The target was the phenylalanine--tRNA ligase beta subunit from Lactobacillaceae.

Target sequence: MLITCYNPTELGDILLVVLAADVSEQKISQKNNIIQFSDSVSGQPIGYNILHASELLPNLTGNGRIQLNNEQLQCLNAALQQAGFNTEVKFDQRPRFVVGLIEKLEDHPNSNHLHVAQVQVEDQHKLQIVCGAPNVAAGQIVVVAEPGAMMPNGEIIWPGELRGVASAGMICSARELGLPNAPQKRGILVLPADEYQPGTPFDLAKHQAVK

Starting nanobody, numbered sequentially: EVQLVESGGGLVQPGGSLRLSCAASGRSISDYDVAWFRQAPGQEREFVAGIGRRSDSRLYADSVRGRFTNSRDNSKNTLYLQMNSLRAEDTAVYYCAASDSRYPSAIVLASVYDYWGQGTLVTVSS

Predicted complex (target, then binder):
Amino acid sequence: MLITCYNPTELGDILLVVLAADVSEQKISQKNNIIQFSDSVSGQPIGYNILHASELLPNLTGNGRIQLNNEQLQCLNAALQQAGFNTEVKFDQRPRFVVGLIEKLEDHPNSNHLHVAQVQVEDQHKLQIVCGAPNVAAGQIVVVAEPGAMMPNGEIIWPGELRGVASAGMICSARELGLPNAPQKRGILVLPADEYQPGTPFDLAKHQAVK
Amino acid sequence: EVQLVESGGGLVQPGGSLRLSCAASGRSISDYDVAWFRQAPGQEREFVAGIGRRSDSRLYADSVRGRFTNSRDNSKNTLYLQMNSLRAEDTAVYYCAASDSRYPSAIVLASVYDYWGQGTLVTVSS
Repeated sequence: MLITCYNPTELGDILLVVLAADVSEQKISQKNNIIQFSDSVSGQPIGYNILHASELLPNLTGNGRIQLNNEQLQCLNAALQQAGFNTEVKFDQRPRFVVGLIEKLEDHPNSNHLHVAQVQVEDQHKLQIVCGAPNVAAGQIVVVAEPGAMMPNGEIIWPGELRGVASAGMICSARELGLPNAPQKRGILVLPADEYQPGTPFDLAKHQAVK
Repeated sequence: EVQLVESGGGLVQPGGSLRLSCAASGRSISDYDVAWFRQAPGQEREFVAGIGRRSDSRLYADSVRGRFTNSRDNSKNTLYLQMNSLRAEDTAVYYCAASDSRYPSAIVLASVYDYWGQGTLVTVSS
């Protein structure tokens, strides 16, 4: 897994590198302009902060989650090795926002306002997602943030539980996706079935850039 | 937004202990990543200890690990720093800080914190 984020307006000239979910106690090690975060129990790296990142990575730009190019990734790995971290970061180009079909919707056993959705995504895969949106219904075409998706506000979606029921993603609203002209009415974004095919990537950057 | 007020600083001998408190108001401290920073004269603000909001992950600077314990009491809306085995190099103004950023940020970087207390002075002197 590789999630890279660069938002100098919000965070300054820092590249965030995320390799794994958070842990109860982290070990911090700084070498040069690189801060490594690791699980204090396993010793495994869970992420990095790269200070002065625009000086290390050529043509670095962004306003949130980014995809490094080959040259940028090579520069990152060279810097990690030169600092002595002995870690190789590899591309992860799997789409994290996908068009999904809500195939089944049930009431949540432990909540009167939550629902448990069975959502078809890429390659006929099914995800169980707990959803509290007032407009959620079976048969809807929706945007799914899968585990490892970084939302426009910087939050990463992880597998988890909500009131004792497993949830492996999020069904997104237009506002959560940062879309222009997002409705003020609360609810998930329902896509036109004649324009969107379940199981295909949802290009968030293209939809945010419109207008 | 959230307002932070530190207390508990003072003069203590080497080997002594102090407990710092950071009282929060306006918002619940459970909505924030929280941390203690310190600044000695002529030095930059440095990270001491932190607690991430989502997993209650704990981080400590190497210089204080094993001697300081960071904790959060959500019912009292208060962050604590228990400082044991104090040394002269622990002399500094101690600040508590909070961030509501959703980014998986380096909780150790002062630049990601938008809310700061006024600070409380800790002097470790024989």

All structures and outcomes were computed, with a model's assessment of the interface standing in for an assay.

The first design carried Y103R/P104I in CDR3. In the starting nanobody, which served as the reference, Tyr103 contacted target Cys5, Leu11, Leu16, Asn153 and Gly154 and hydrogen-bonded to Asn7, while Pro104 lay against target Val18, Met150 and Ile156. The model rated this design far less likely to bind. The pose changed, and although Ile104 retained the proline's partners, Arg103 only grazed target Asn153 and Gly154. A charged side chain probably suited the tyrosine's largely nonpolar site poorly.

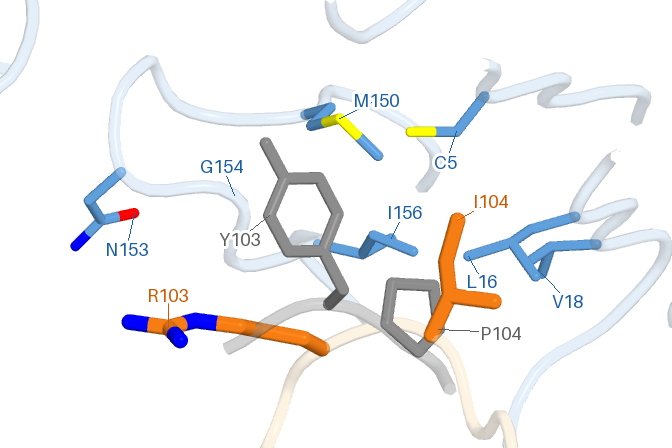
Y103R/P104I near target Leu16, Val18 and Met150, with old side chains gray, new ones orange and target residues blue. These views use one predicted model apiece and draw its polar contacts as dashes; the text follows the consensus of the predictions, so the two can differ.

S101V/Y103T replaced the same tyrosine along with Ser101, which skimmed target Leu11. Binding became less likely, by the model. Val101 rested against target Leu11, and Thr103 reached only Leu11 and Leu16, suggesting that threonine was too small to replace the ring.

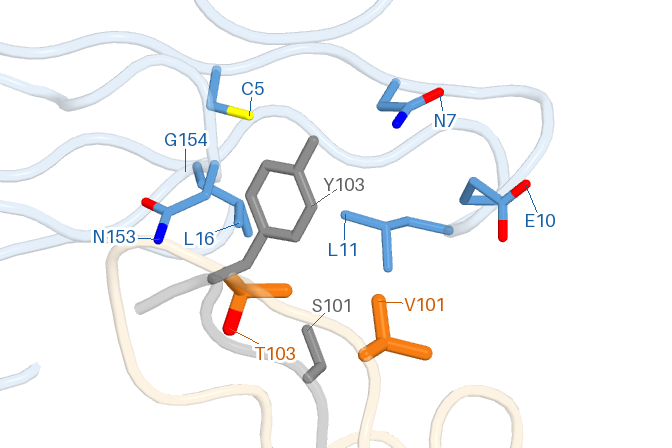
S101V/Y103T near target Asn7, Leu11 and Leu16.

R102S/Y103R changed Tyr103 and Arg102, which touched target Asn153 and formed a salt bridge with Glu155. This design was predicted to be less likely to bind. Ser102 hydrogen-bonded to the backbone of target Asn153, and Arg103 kept only Leu11. Losing either the salt bridge or the ring's contacts could have been responsible.

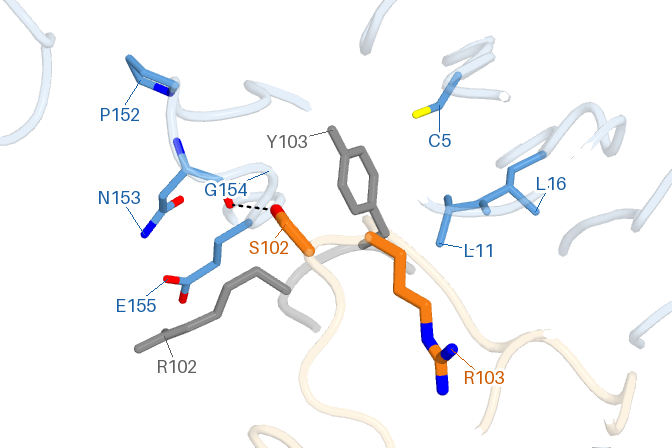
R102S/Y103R near target Leu11, Asn153 and Glu155.

R58K/R102S paired that serine with an edit at CDR2 Arg58, whose backbone hydrogen-bonded to those of target Ser24 and Gln26. The modelled likelihood of binding was about unchanged. Lys58 preserved the backbone bonds, and Ser102 still touched target Asn153 and Glu155. The salt bridge thus appeared dispensable, pointing to Y103R in the preceding design.

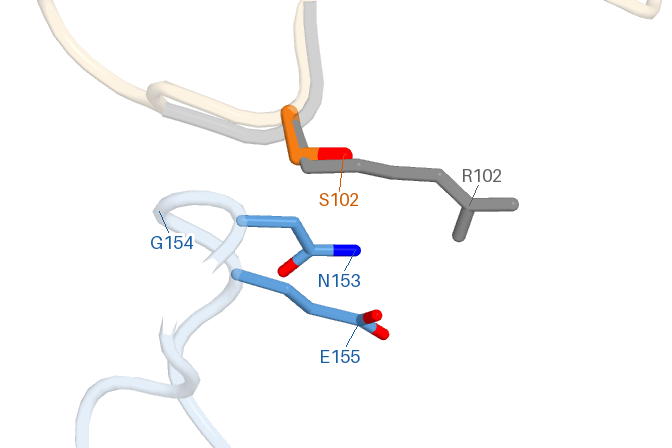
R102S near target Asn153 and Glu155.

Y103L/V108R altered Tyr103 and Val108, which sat against target Ile28, Ile35 and Phe37. By the model, the result was far less likely to bind. No reliable pose emerged. Placing a charge among those hydrophobic residues was plausibly costly, but its effect was inseparable from the tyrosine's loss.

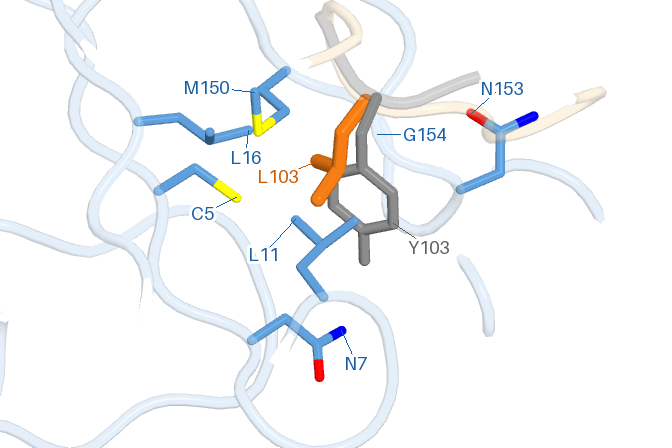
Y103L overlaid on the reference pose, near target Asn7, Leu11 and Leu16.

In L59N/S111D, the original Leu59 contacted target Gln26, Ile28 and Phe37, and Ser111 brushed Leu11 and Ile14. The predicted chance of binding fell sharply. Asn59 hydrogen-bonded to target Gln26 but lost Phe37, and Asp111 made no stable contact. Both edits raised polarity beside nonpolar surface, a possible cause.

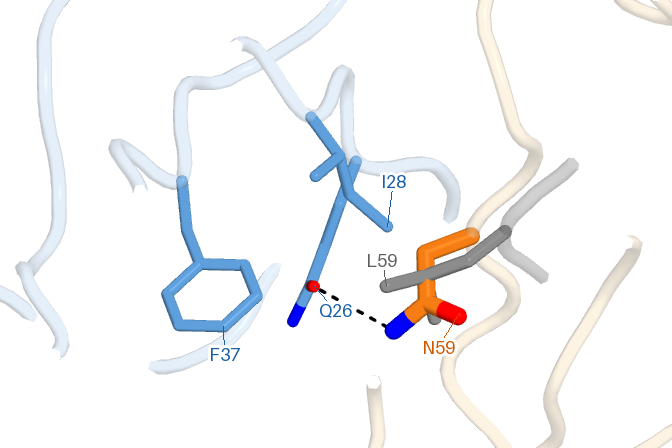
L59N near target Gln26, Ile28 and Phe37.

G52L/R58K edited CDR2 at Gly52, which had no persistent target contact, and at backbone-bonded Arg58. The model judged this design more likely to bind, and it became the reference. Leu52 lightly touched target Asp22 and Gln26, and Lys58 kept the backbone bonds. Binder Ser57 exchanged its hydrogen bond to target Asp22 for bonds to Gln26 and the Val23 backbone. A side chain at position 52 may have repositioned the loop, although neither edit was tested alone.

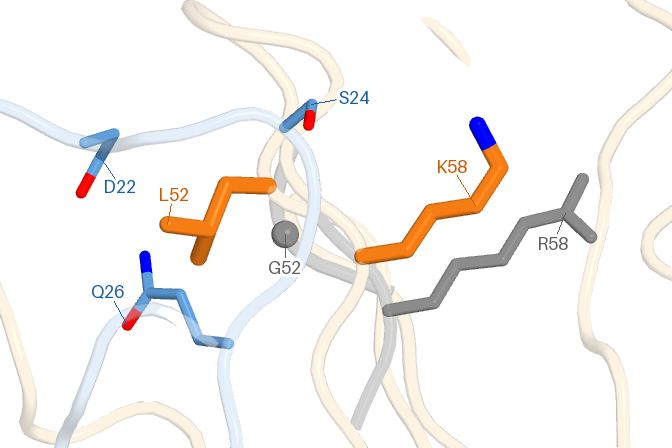
G52L/R58K near target Asp22, Ser24 and Gln26.

Y103R/V108D introduced charges at Tyr103, beside target Leu11 and Leu16, and Val108, beside Ile28, Ile35 and Phe37. Binding was computed to be far less likely. The model could not place the nanobody with confidence, consistent with these nonpolar surfaces accommodating charge poorly.

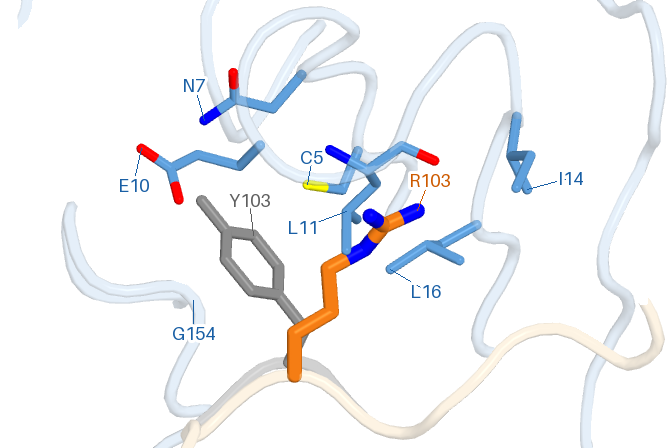
Y103R overlaid on the reference pose, near target Leu11, Ile14 and Leu16.

R54L/L59V changed Arg54, salt-bridged to target Glu155, and Leu59, which met Gln26, Ile28 and Phe37. The design was about as likely to bind as the reference, by the model, and was not carried forward. Leu54 made only marginal contact with target Glu155, while Val59 retained the leucine's partners. Nonpolar character at position 59 apparently mattered more than length.

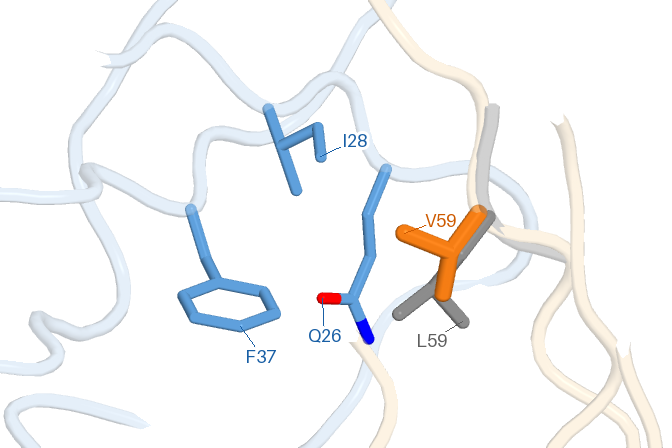
L59V near target Gln26, Ile28 and Phe37.

S57F/Y103F enlarged Ser57, which contacted target Asp22, Val23 and Gln26, and removed the hydroxyl from Tyr103, the hydrogen-bond partner of target Asn7. The model found binding far less likely. With no dependable pose, crowding at position 57 and loss of the hydroxyl both remained possible explanations.

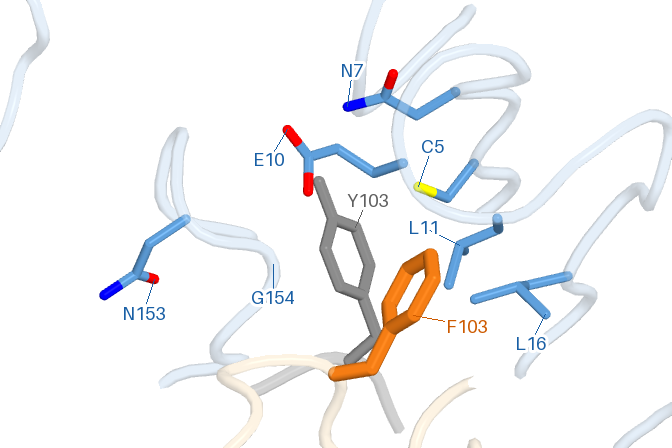
Y103F overlaid on the reference pose, near target Asn7, Leu11 and Leu16.

S57M/Y103R addressed the same hydrogen-bonding serine and tyrosine. This pair left the nanobody far less likely to bind in the prediction. Met57 touched target Asp22 and Gln26 without the serine's hydrogen bonds, and Arg103 merely brushed Gly154. Both loops had lost polar contacts, and the tyrosine's packing was gone, which probably accounted for the decline.

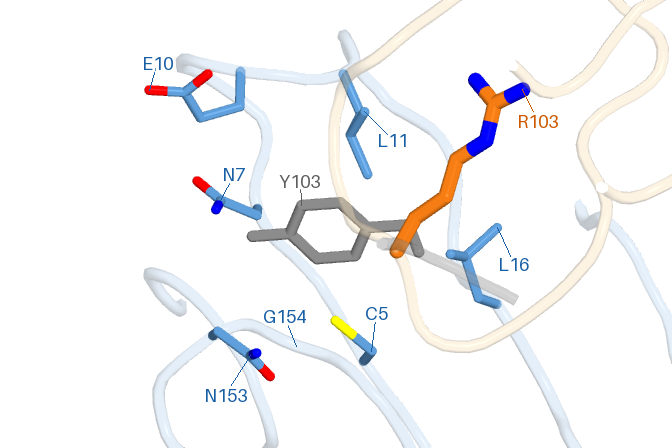
Y103R near target Leu11, Leu16 and Gly154.

S57E/A106P replaced Ser57, next to target Asp22, and Ala106, which grazed Leu16 and Asn49. The modelled likelihood of binding dropped. Pro106 gained contact with target Phe37 and a backbone hydrogen bond to Asn49. However, Glu57 brought a negative charge close to target Asp22, and binder Ser55 lost its hold on that residue, suggesting repulsion.

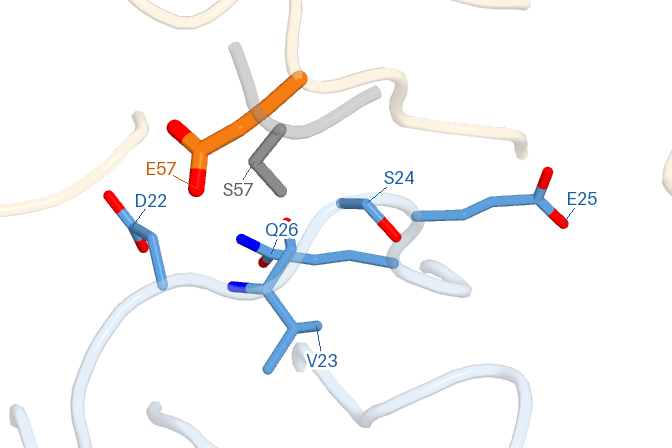
S57E near target Asp22, Val23 and Gln26.

S55Y/L109Y substituted Ser55, hydrogen-bonded to target Asp22, and Leu109, which lay against Ile14. The model considered the design less likely to bind. Tyr109 extended to target Ile35, Asn49 and Leu51, but Tyr55 left Asp22 for Trp158, and binder Ser57 lost its bond to Gln26. Disturbance of CDR2 may have outweighed the added packing.

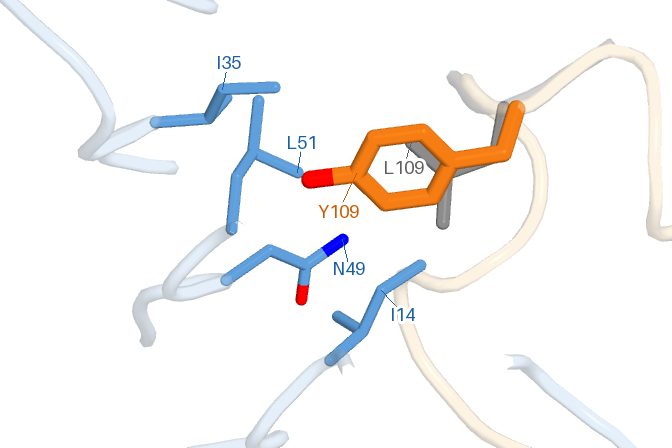
L109Y near target Ile14, Ile35, Asn49 and Leu51.

S55I/L109W varied the same neighbors of target Asp22 and Ile14. Predicted binding was essentially unchanged, and the reference was kept. Ile55 stayed against target Asp22 and Val23, while Trp109 contacted Ile14, Ile35 and Leu51 and hydrogen-bonded to Asn49. Lost backbone bonds from binder Tyr60 and Asp62 to the target strand containing Gln26 and Ile28 possibly offset these gains.

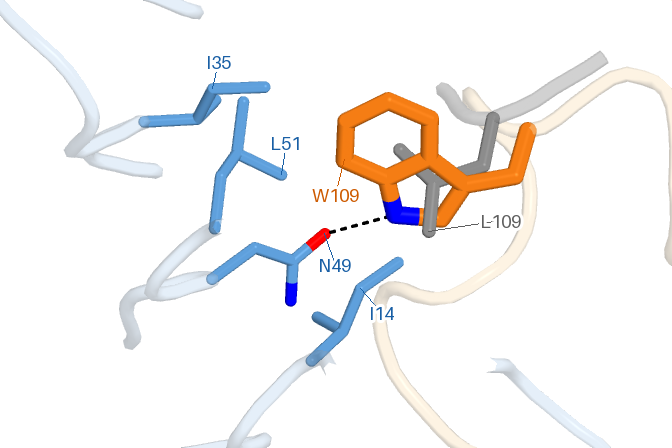
L109W near target Ile14, Ile35, Asn49 and Leu51.

S105G/S111N changed Ser105, which touched target Phe37 and bonded to Asn49 through its backbone, and Ser111, now without a lasting contact. By the model, this design was more likely to bind, and it replaced the reference. Gly105 kept the bond to target Asn49, and Asn111 hydrogen-bonded to the Leu11 backbone. The new bond or glycine's conformational freedom could have helped.

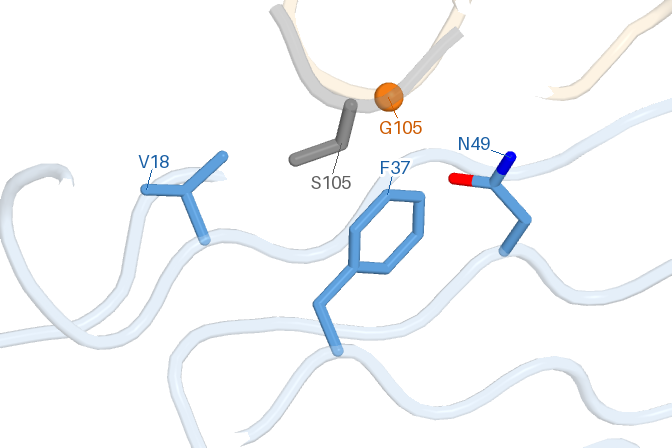
S105G near target Val18, Phe37 and Asn49.

L52R/D56I edited Leu52, in light contact with target Asp22 and Gln26, and Asp56, which skimmed Ser24. The computed chance of binding stayed about level, so neither edit was kept. Ile56 remained peripheral. Arg52 formed a salt bridge with target Asp22, but binder Ser55 lost that partner and Arg54 lost its bridge to target Glu155, suggesting an even exchange.

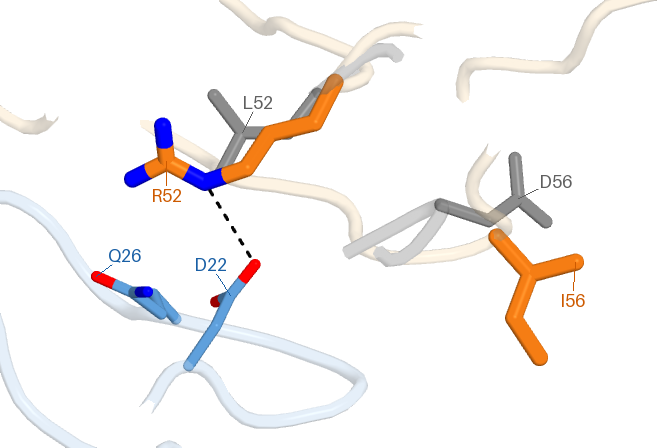
L52R/D56I near target Asp22 and Gln26.

S57D/Y103A replaced Ser57, beside target Asp22, and Tyr103, whose contacts now also included Glu10. Binding became far less likely according to the model. No trustworthy pose was obtained. Repulsion from target Asp22 and removal of the ring were both plausible causes.

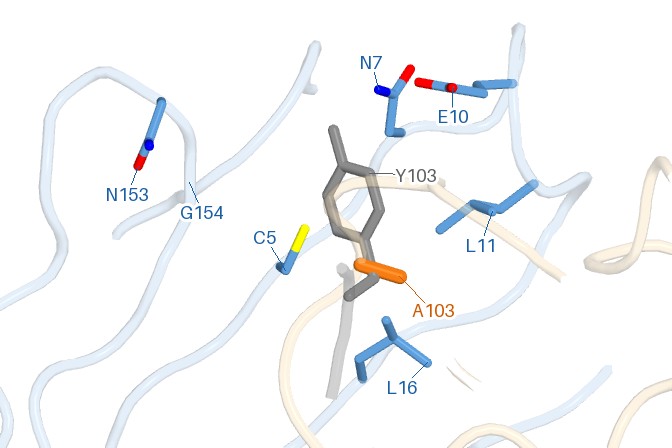
Y103A overlaid on the reference pose, near target Glu10, Leu11 and Leu16.

L52T/N111Y exchanged Leu52, at the edge of target Asp22 and Gln26, and Asn111, bonded to the Leu11 backbone. The model saw little difference in the likelihood of binding, and the reference stood. Thr52 grazed target Asp22, while Tyr111 kept the hydrogen bond and also leaned on Leu11. Neither position seemed to require one particular side chain.

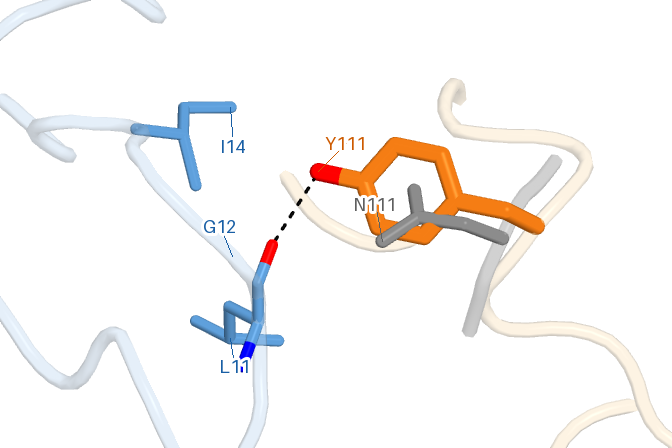
N111Y near target Leu11, Gly12 and Ile14.

The best design overall carried G52L/R58K/S105G/S111N. It had a confidently modelled interface and was predicted to be far more likely to bind than the starting nanobody.

Final sequence: EVQLVESGGGLVQPGGSLRLSCAASGRSISDYDVAWFRQAPGQEREFVAGILRRSDSKLYADSVRGRFTNSRDNSKNTLYLQMNSLRAEDTAVYYCAASDSRYPGAIVLANVYDYWGQGTLVTVSS

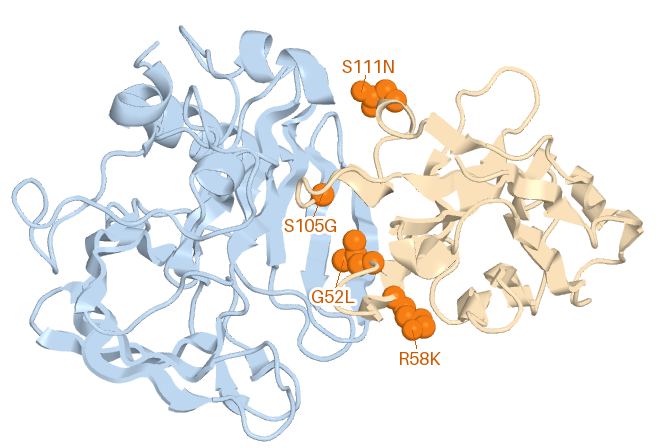
The final complex, with the target pale blue, the binder pale orange and side chains that differ from the start as orange spheres.

The predictions favored keeping binder Tyr103, with its ring against target Leu11 and Leu16 and its hydrogen bond to Asn7. Every design that replaced it fared worse, though each carried a second edit. Nonpolar binder residues covered the other hydrophobic surfaces: Pro104 at target Val18, Met150 and Ile156, and Val108 and leucine or valine at position 59 at target Ile28 and Phe37.

Around these, the predictions favored a small polar Ser57 near target Asp22 and Gln26, and backbone pairing of binder residues 58, 60 and 62 with target Ser24, Gln26 and Ile28. Gly105 together with a residue at position 111 that bonded to the target Leu11 backbone was also favored. Position 52 accepted varied side chains, and either salt bridge to target Glu155 appeared expendable. The changes to avoid, as inferred from paired edits, were charge at binder positions 103 and 108, acidic or bulky residues at 57, and asparagine at 59 combined with aspartate at 111.